# Editing a minibinder against an inhibitor of vertebrate lysozyme

The target was the inhibitor of vertebrate lysozyme from *Methyloceanibacter superfactus*. Its site comprised a helix, a largely nonpolar patch of strands and the surrounding loops.

Target sequence: MLAGETPPEWVTTFGATLDGPPTPTIPVPLDGETYTLGFTCKANDCEANQLYVLFAPQARDAWGMLASPEGISWLGRPNKRIQDAITDALRK

Starting 89-residue minibinder: SRVESIRAMRERFLKRIEPRYGKNIDPDSLKGKMYSRLSDFLKSLESQGFFSMSDEEQERFVEENISPDLLMRILMLMFIFENFMLPPN

The predicted pose of the binder on its target:
């Protein structure tokens, strides 16, 4: 989705500094394999600004969900199956 | 495994990122800082001989020296770089 667009500043700041609280991960079973869902968020506004990244085994592929006050943005062009895998993992 | 993720990260960095940004990136920019952090992580592993170790030695090295949190942050950095700083023109 955001290819060619500027990311939110907090996302770029995370990338440049790697600062923030420990990032929990969630195992995501998919097609007989275990994918890994990583998480980070905006310092001091975590509830409204979150980035989830789903990694295929061995990190060979990855897809993202950026949740912001403007809504949800999908990164890496996940198909519906991958999108559902991310959202289902978050619903517990 | 975490070792396999690190190997894949190195391959993609050398194939897609370093050729485009390794000589001409502004080190004071946020993009330059992201590149340097990713590059420095991989160079540190190279300097310690990580990529020449046996599979068993690599697994032990990761367990002893690379926290799961650090590796996840680096993987997320690479994802951000690839999805916001690339598309390839």
């Amino acid at each position: 989705m955001l290819a060619g667009e500027t990311p939110p500043e907090w996302v770029t700041t995370f990338g440049a500094t790697l600062d923030g609280p420990p990032t929990p991960t969630i195992p995501v079973p998919l097609d007989g394999e275990t994918y890994t869902l990583g998480f980070t968020c905006k310092a001091n506004d975590c509830e409204a600004n979150q980035l989830y990244v789903l990694f295929a085994p061995q990190a060979r592929d990855a897809w993202g969900m950026l949740a912001s006050p403007e809504g949800i943005s999908w990164l890496g062009r996940p198909n519906k199956r991958i999108q559902d895998a991310i959202t289902d993992a978050l619903r517990k | 495994s975490r070792v396999e993720s690190i190997r894949a990260m190195r391959e993609r960095f050398l194939k897609r990122i370093e050729p485009r940004y390794g000589k001409n990136i502004d080190p004071d920019s946020l993009k330059g800082k992201m590149y340097s952090r990713l590059s420095d992580f991989l160079k540190s592993l190279e300097s310690q001989g990580f990529f020449s170790m046996s599979d068993e030695e690599q697994e032990r090295f990761v367990e002893e020296n690379i926290s799961p949190d650090l590796l996840m942050r680096i993987l997320m950095l690479m994802f951000i770089f690839e999805n916001f700083m690339l598309p390839p023109n």

All structures and binding effects here were computed, not measured.

Initially, binder helix 4 lay across the strands, helix 2 met the target helix, and helix 1 reached the loop around target Gln58. Each variant was built on and compared with the baseline, the best design so far. Residues belong to the binder unless assigned to the target.

## Ser5Gln, Lys33Glu and Arg37Thr

These edits gave a predicted worse binder. In helix 2, Arg37 had hydrogen-bonded to the backbone of target Ala16, and the shorter threonine lost that bond. Glu33 still touched target Ala16, and Gln5 met target Gln58. The lost bond may have mattered, but no edit was isolated. The starting design remained the baseline.

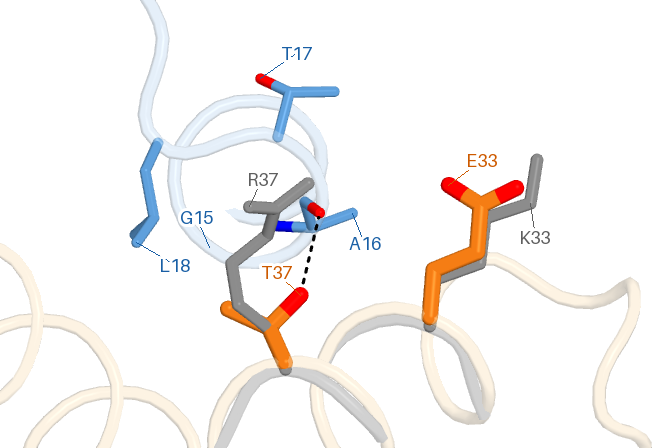
Arg37Thr and Lys33Glu near target Ala16 and Leu18, with old side chains gray, new ones orange and target residues blue. Each close-up shows one of several predicted models, with close polar atoms joined by dashes; only those that persist from model to model count as bonds in the text.

## Ala8Thr

For this binder, Ala8Thr was predicted to help binding. Alanine in helix 1 had only grazed target Gln58, whereas threonine hydrogen-bonded to its backbone. The added hydroxyl plausibly anchored the helix, although Arg12 lost its bond to target Ala59. This variant became the baseline.

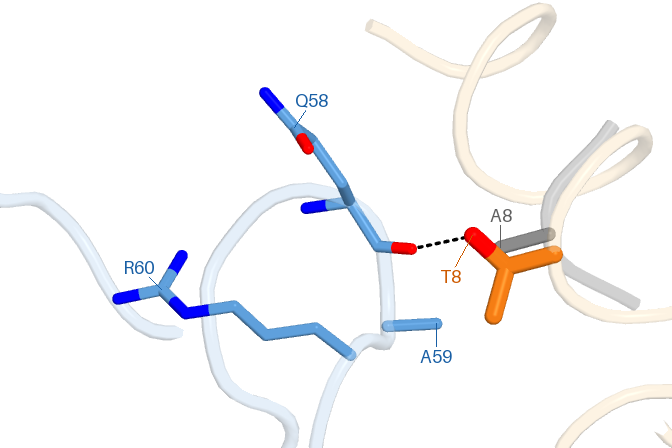
Ala8Thr beside target Gln58, Ala59 and Arg60.

## Ser5Val, Asp69Ser and Arg73Ser

When these edits were modeled, the complex was greatly destabilized. In helix 4, Asp69 had bonded to target Thr23, and Arg73 to the backbone of target Leu18, Gly20 and Pro21. The serines lost these bonds, probably for lack of reach, though Ser73 still bonded to target Thr23. Val5 rested against target Gln58 and Ala59.

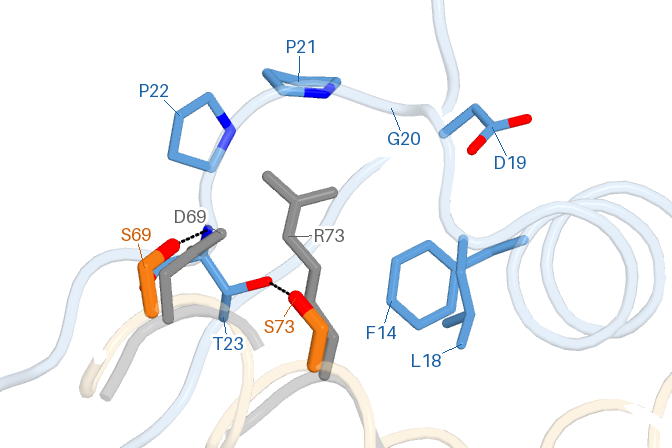
Arg73Ser and Asp69Ser along the target loop from Leu18 to Thr23.

## Thr8Ala, Met34Ile and Leu75Lys

The computed binding verdict was strongly unfavorable. Ala8 gave up the bond to target Gln58, and Ile34 kept target Gly15 but lost target Thr12 and Ala16. Lys75 placed a charge beside nonpolar target Phe55. Any of these could have contributed.

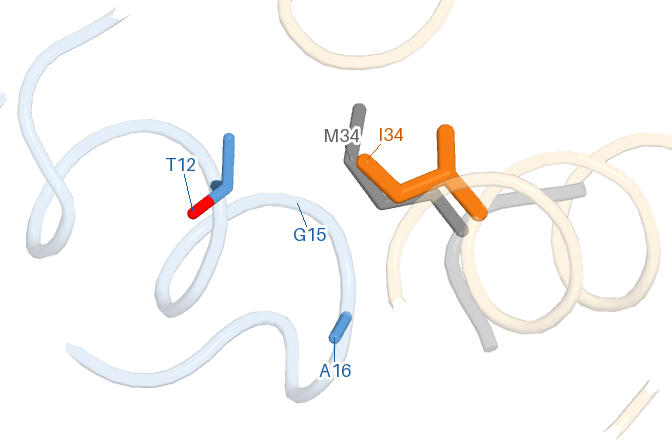
Met34Ile facing target Thr12, Gly15 and Ala16.

## Arg37Gln, Met76Leu and Phe79Tyr

The prediction here was a much worse binder. Gln37 preserved the bond to target Ala16. Leu76 traded target Gly38 and Phe39 for target Phe14, while Tyr79 added bonds to the backbone of target Gly64 and Leu75. These contacts did not readily explain the loss, though burying a hydroxyl can cost more than its bonds repay.

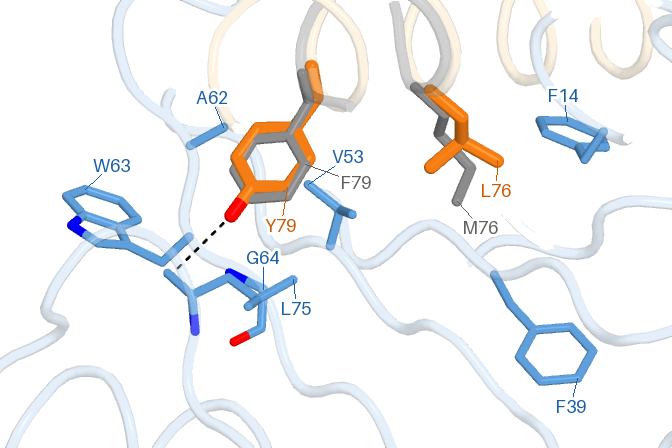
Phe79Tyr and Met76Leu among target Phe14, Val53, Gly64 and Leu75.

## Met72Ile, Phe79Tyr and Phe84Tyr

Together, these helix 4 edits were expected to hinder binding severely. Ile72 lost target Gly38, and Tyr84 lost target Met1. Tyr79 again gained backbone bonds in a poor variant, suggesting that its pocket preferred a nonpolar ring.

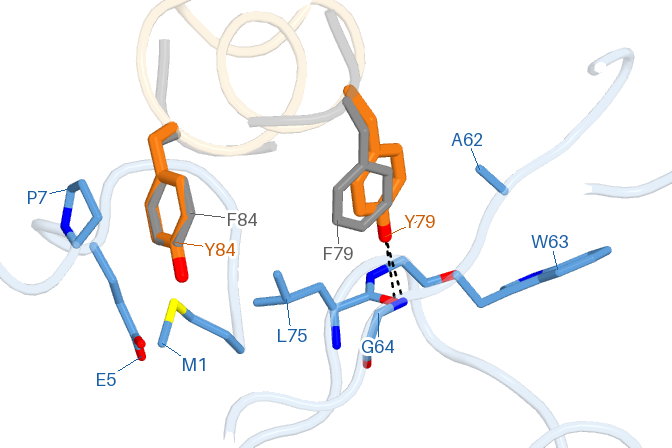
Phe79Tyr and Phe84Tyr near target Pro7, Gly64, Leu75 and Gly76.

## Glu4Leu, Met72Ile and Phe79Ala

With these edits, the modeled complex was destabilized. Phe79 had nestled among target Val53, Ala62, Trp63, Gly64 and Leu75, a pocket that alanine scarcely reached. Leu4 also lost glutamate's bond to target Gln58, and Ile72 again lost target Gly38, so the emptied pocket was only one possible cause.

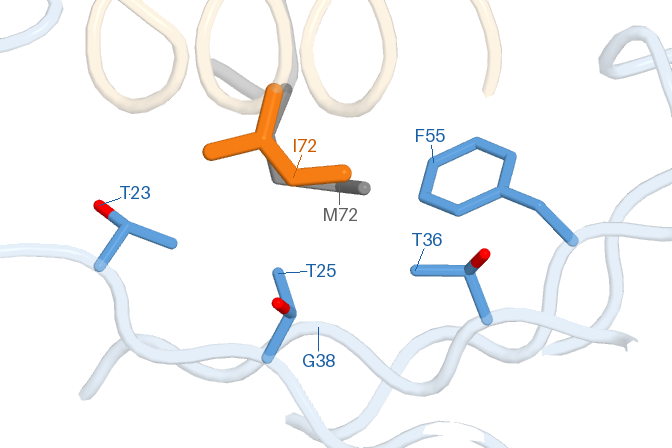
Met72Ile near target Thr25, Gly38 and Phe55.

## Ile80Ser

For Ile80Ser, the predicted verdict was strongly unfavorable. Isoleucine in helix 4 had fitted against target Val11, Phe14 and Leu51. Small, polar serine hardly reached this cluster, and Arg73 also lost packing. As a lone edit, it pointed to a need for nonpolar bulk here.

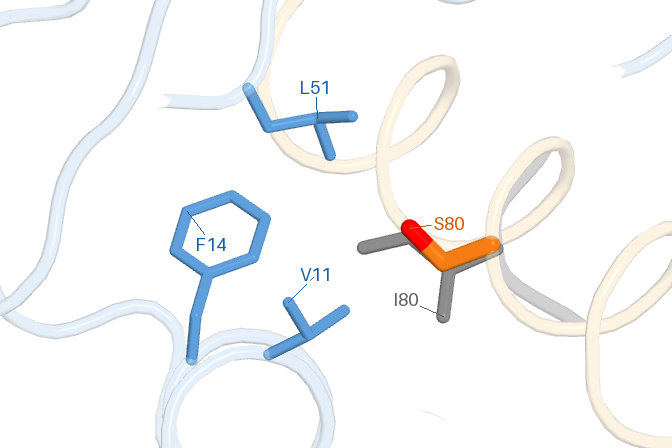
Ile80Ser opposite target Val11, Phe14 and Leu51.

## Ile25Ala, Leu30Asn and Met76Asn

This combination was a much worse binder by prediction. Met76 had covered the target strands, including Val53 and Phe55, but Asn76 touched only target Phe14. Asn30 retained leucine's contacts, and loop position 25 had no lasting ones, making lost strand packing the likeliest cause.

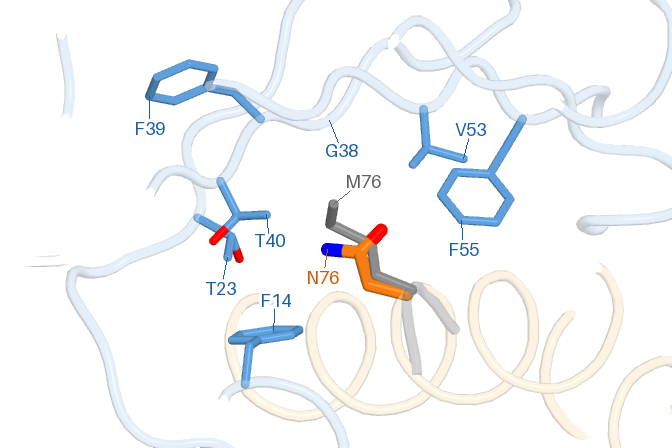
Met76Asn near target Phe14, Val53 and Phe55.

## Arg73Trp

For this binder, Arg73Trp was predicted to hinder binding greatly. Tryptophan still lay against target Phe14 and Leu18 but made none of arginine's bonds to the target loop. Packing apparently could not replace the guanidinium group's hydrogen-bond donors.

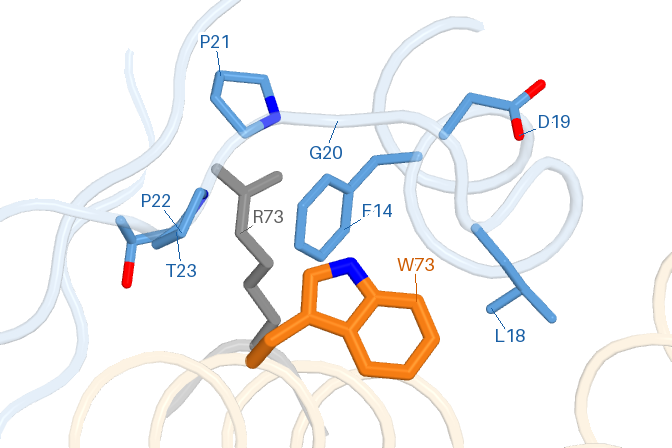
Arg73Trp beside target Phe14, Leu18, Gly20 and Pro21.

## Met72Glu

When Met72Glu was modeled, the complex was destabilized. Methionine had contacted target Thr23, Thr25, Gly38 and Phe55, of which glutamate kept only Thr25. A carboxylate probably suited this uncharged surface poorly. The Ala8Thr variant was still the baseline.

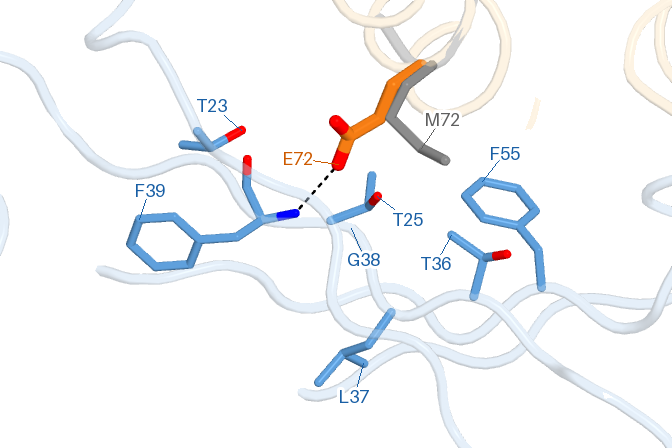
Met72Glu near target Thr23, Thr25, Gly38 and Phe55.

## Glu4Gly, Leu30Glu and Arg37Asn

The computed verdict on these edits was favorable. Asn37 kept the backbone bond to target Ala16 and added another to target Gly15. Glu30 bonded to target Thr13, despite the like charge of nearby target Glu9, while Gly4 lost the bond to target Gln58. The new helix 2 bonds may have outweighed these costs. All three edits entered the baseline.

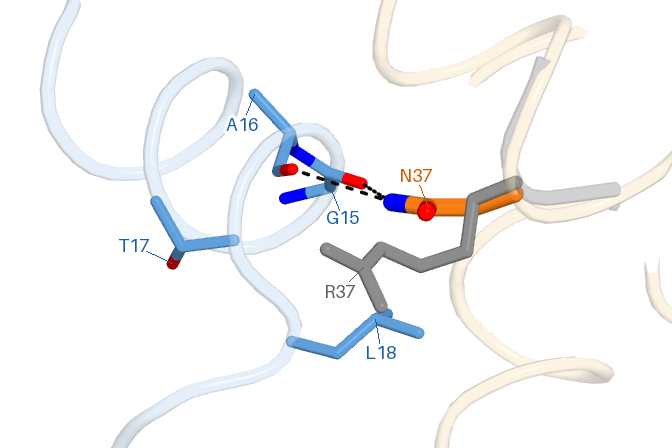
Arg37Asn beside target Gly15, Ala16 and Leu18.

## Ser39Lys, Met76Leu and Met85Phe

These edits yielded a predicted better binder. Leu76 held target Phe14, Thr40, Val53 and Phe55 but lost methionine's other contacts. Phe85 touched target Pro7, as Met85 had, and position 39 still made no steady contact. The contacts left the gain unexplained, but leucine's acceptance here cast more suspicion on its earlier companion, Phe79Tyr. All three edits were carried forward.

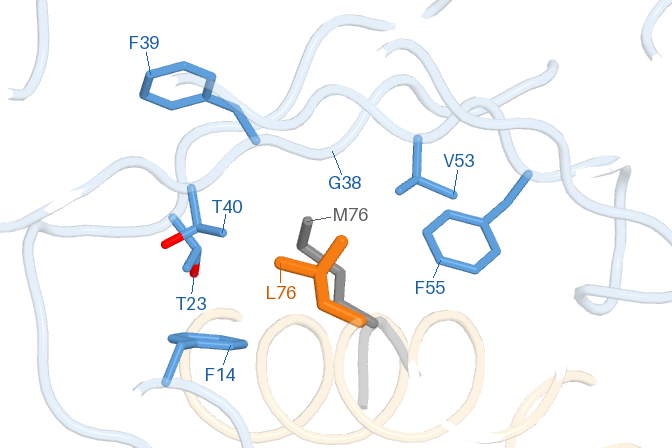
Met76Leu against target Phe14, Thr40, Val53 and Phe55.

## Arg12Lys, Leu77Ile and Ile80Met

Jointly, these edits were expected to hinder binding sharply. Lys12 lost the bond that arginine had by then formed to the backbone of target Arg60. Met80 lost target Leu51, while Ile77 kept leucine's contacts. Even within a chemical class, shape seemed to matter.

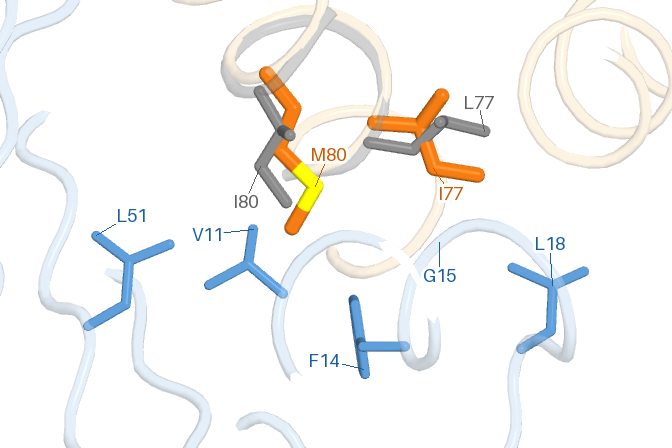
Ile80Met and Leu77Ile near target Val11, Phe14, Leu18 and Leu51.

## Asp69Gln, Arg73Leu and Leu77Gln

Modeling these edits left the complex much less stable. Gln69 lost hold of target Thr23, and Leu73 could not bond to the loop backbone. Gln77 gained a bond to target Gly15, apparently too little to compensate.

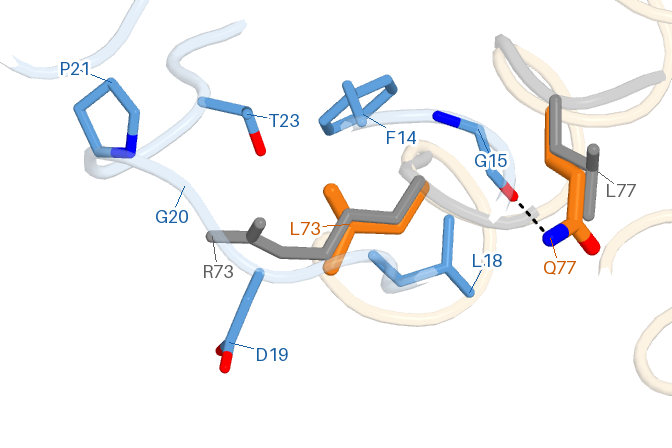
Arg73Leu and Leu77Gln near target Gly15, Leu18, Gly20 and Thr23.

## Ser5Ala

For Ser5Ala, the predicted binding verdict was neutral. Both side chains touched target Gln58 from helix 1, suggesting that the hydroxyl was dispensable. The baseline was unchanged.

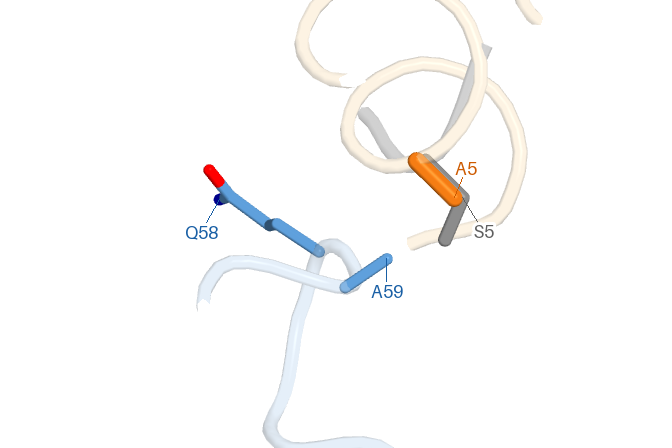
Ser5Ala beside target Gln58 and Ala59.

## The combined edits and the target's preferences

The best design carried Glu4Gly, Ala8Thr, Leu30Glu, Arg37Asn, Ser39Lys, Met76Leu and Met85Phe. It was predicted to bind far better than the start, with a confidently modeled interface.

Final sequence: SRVGSIRTMRERFLKRIEPRYGKNIDPDSEKGKMYSNLKDFLKSLESQGFFSMSDEEQERFVEENISPDLLMRILLLMFIFENFFLPPN

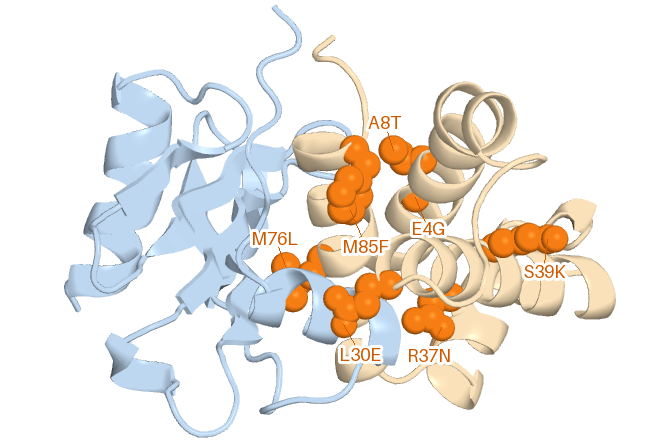
The final complex, with the target pale blue, the binder pale orange and side chains differing from the start as orange spheres.

The predictions favored a nonpolar face on helix 4, with Met72, Leu76, Phe79 and Ile80 covering the target strands and adjoining helix. Around it they favored hydrogen bonds, often to backbone: Asp69 and Arg73 at the target loop ending in Thr23, Thr8 at target Gln58 and, less certainly, Glu30 and Asn37 along the target helix.

They argued against replacing Arg73, putting a negative charge at position 72 or making position 80 small and polar. Combined edits also cautioned against asparagine at 76, lysine at 75, and tyrosine or alanine at 79. Added hydrogen bonds accompanied predicted gains at the rim, whereas the center appeared to need close nonpolar packing.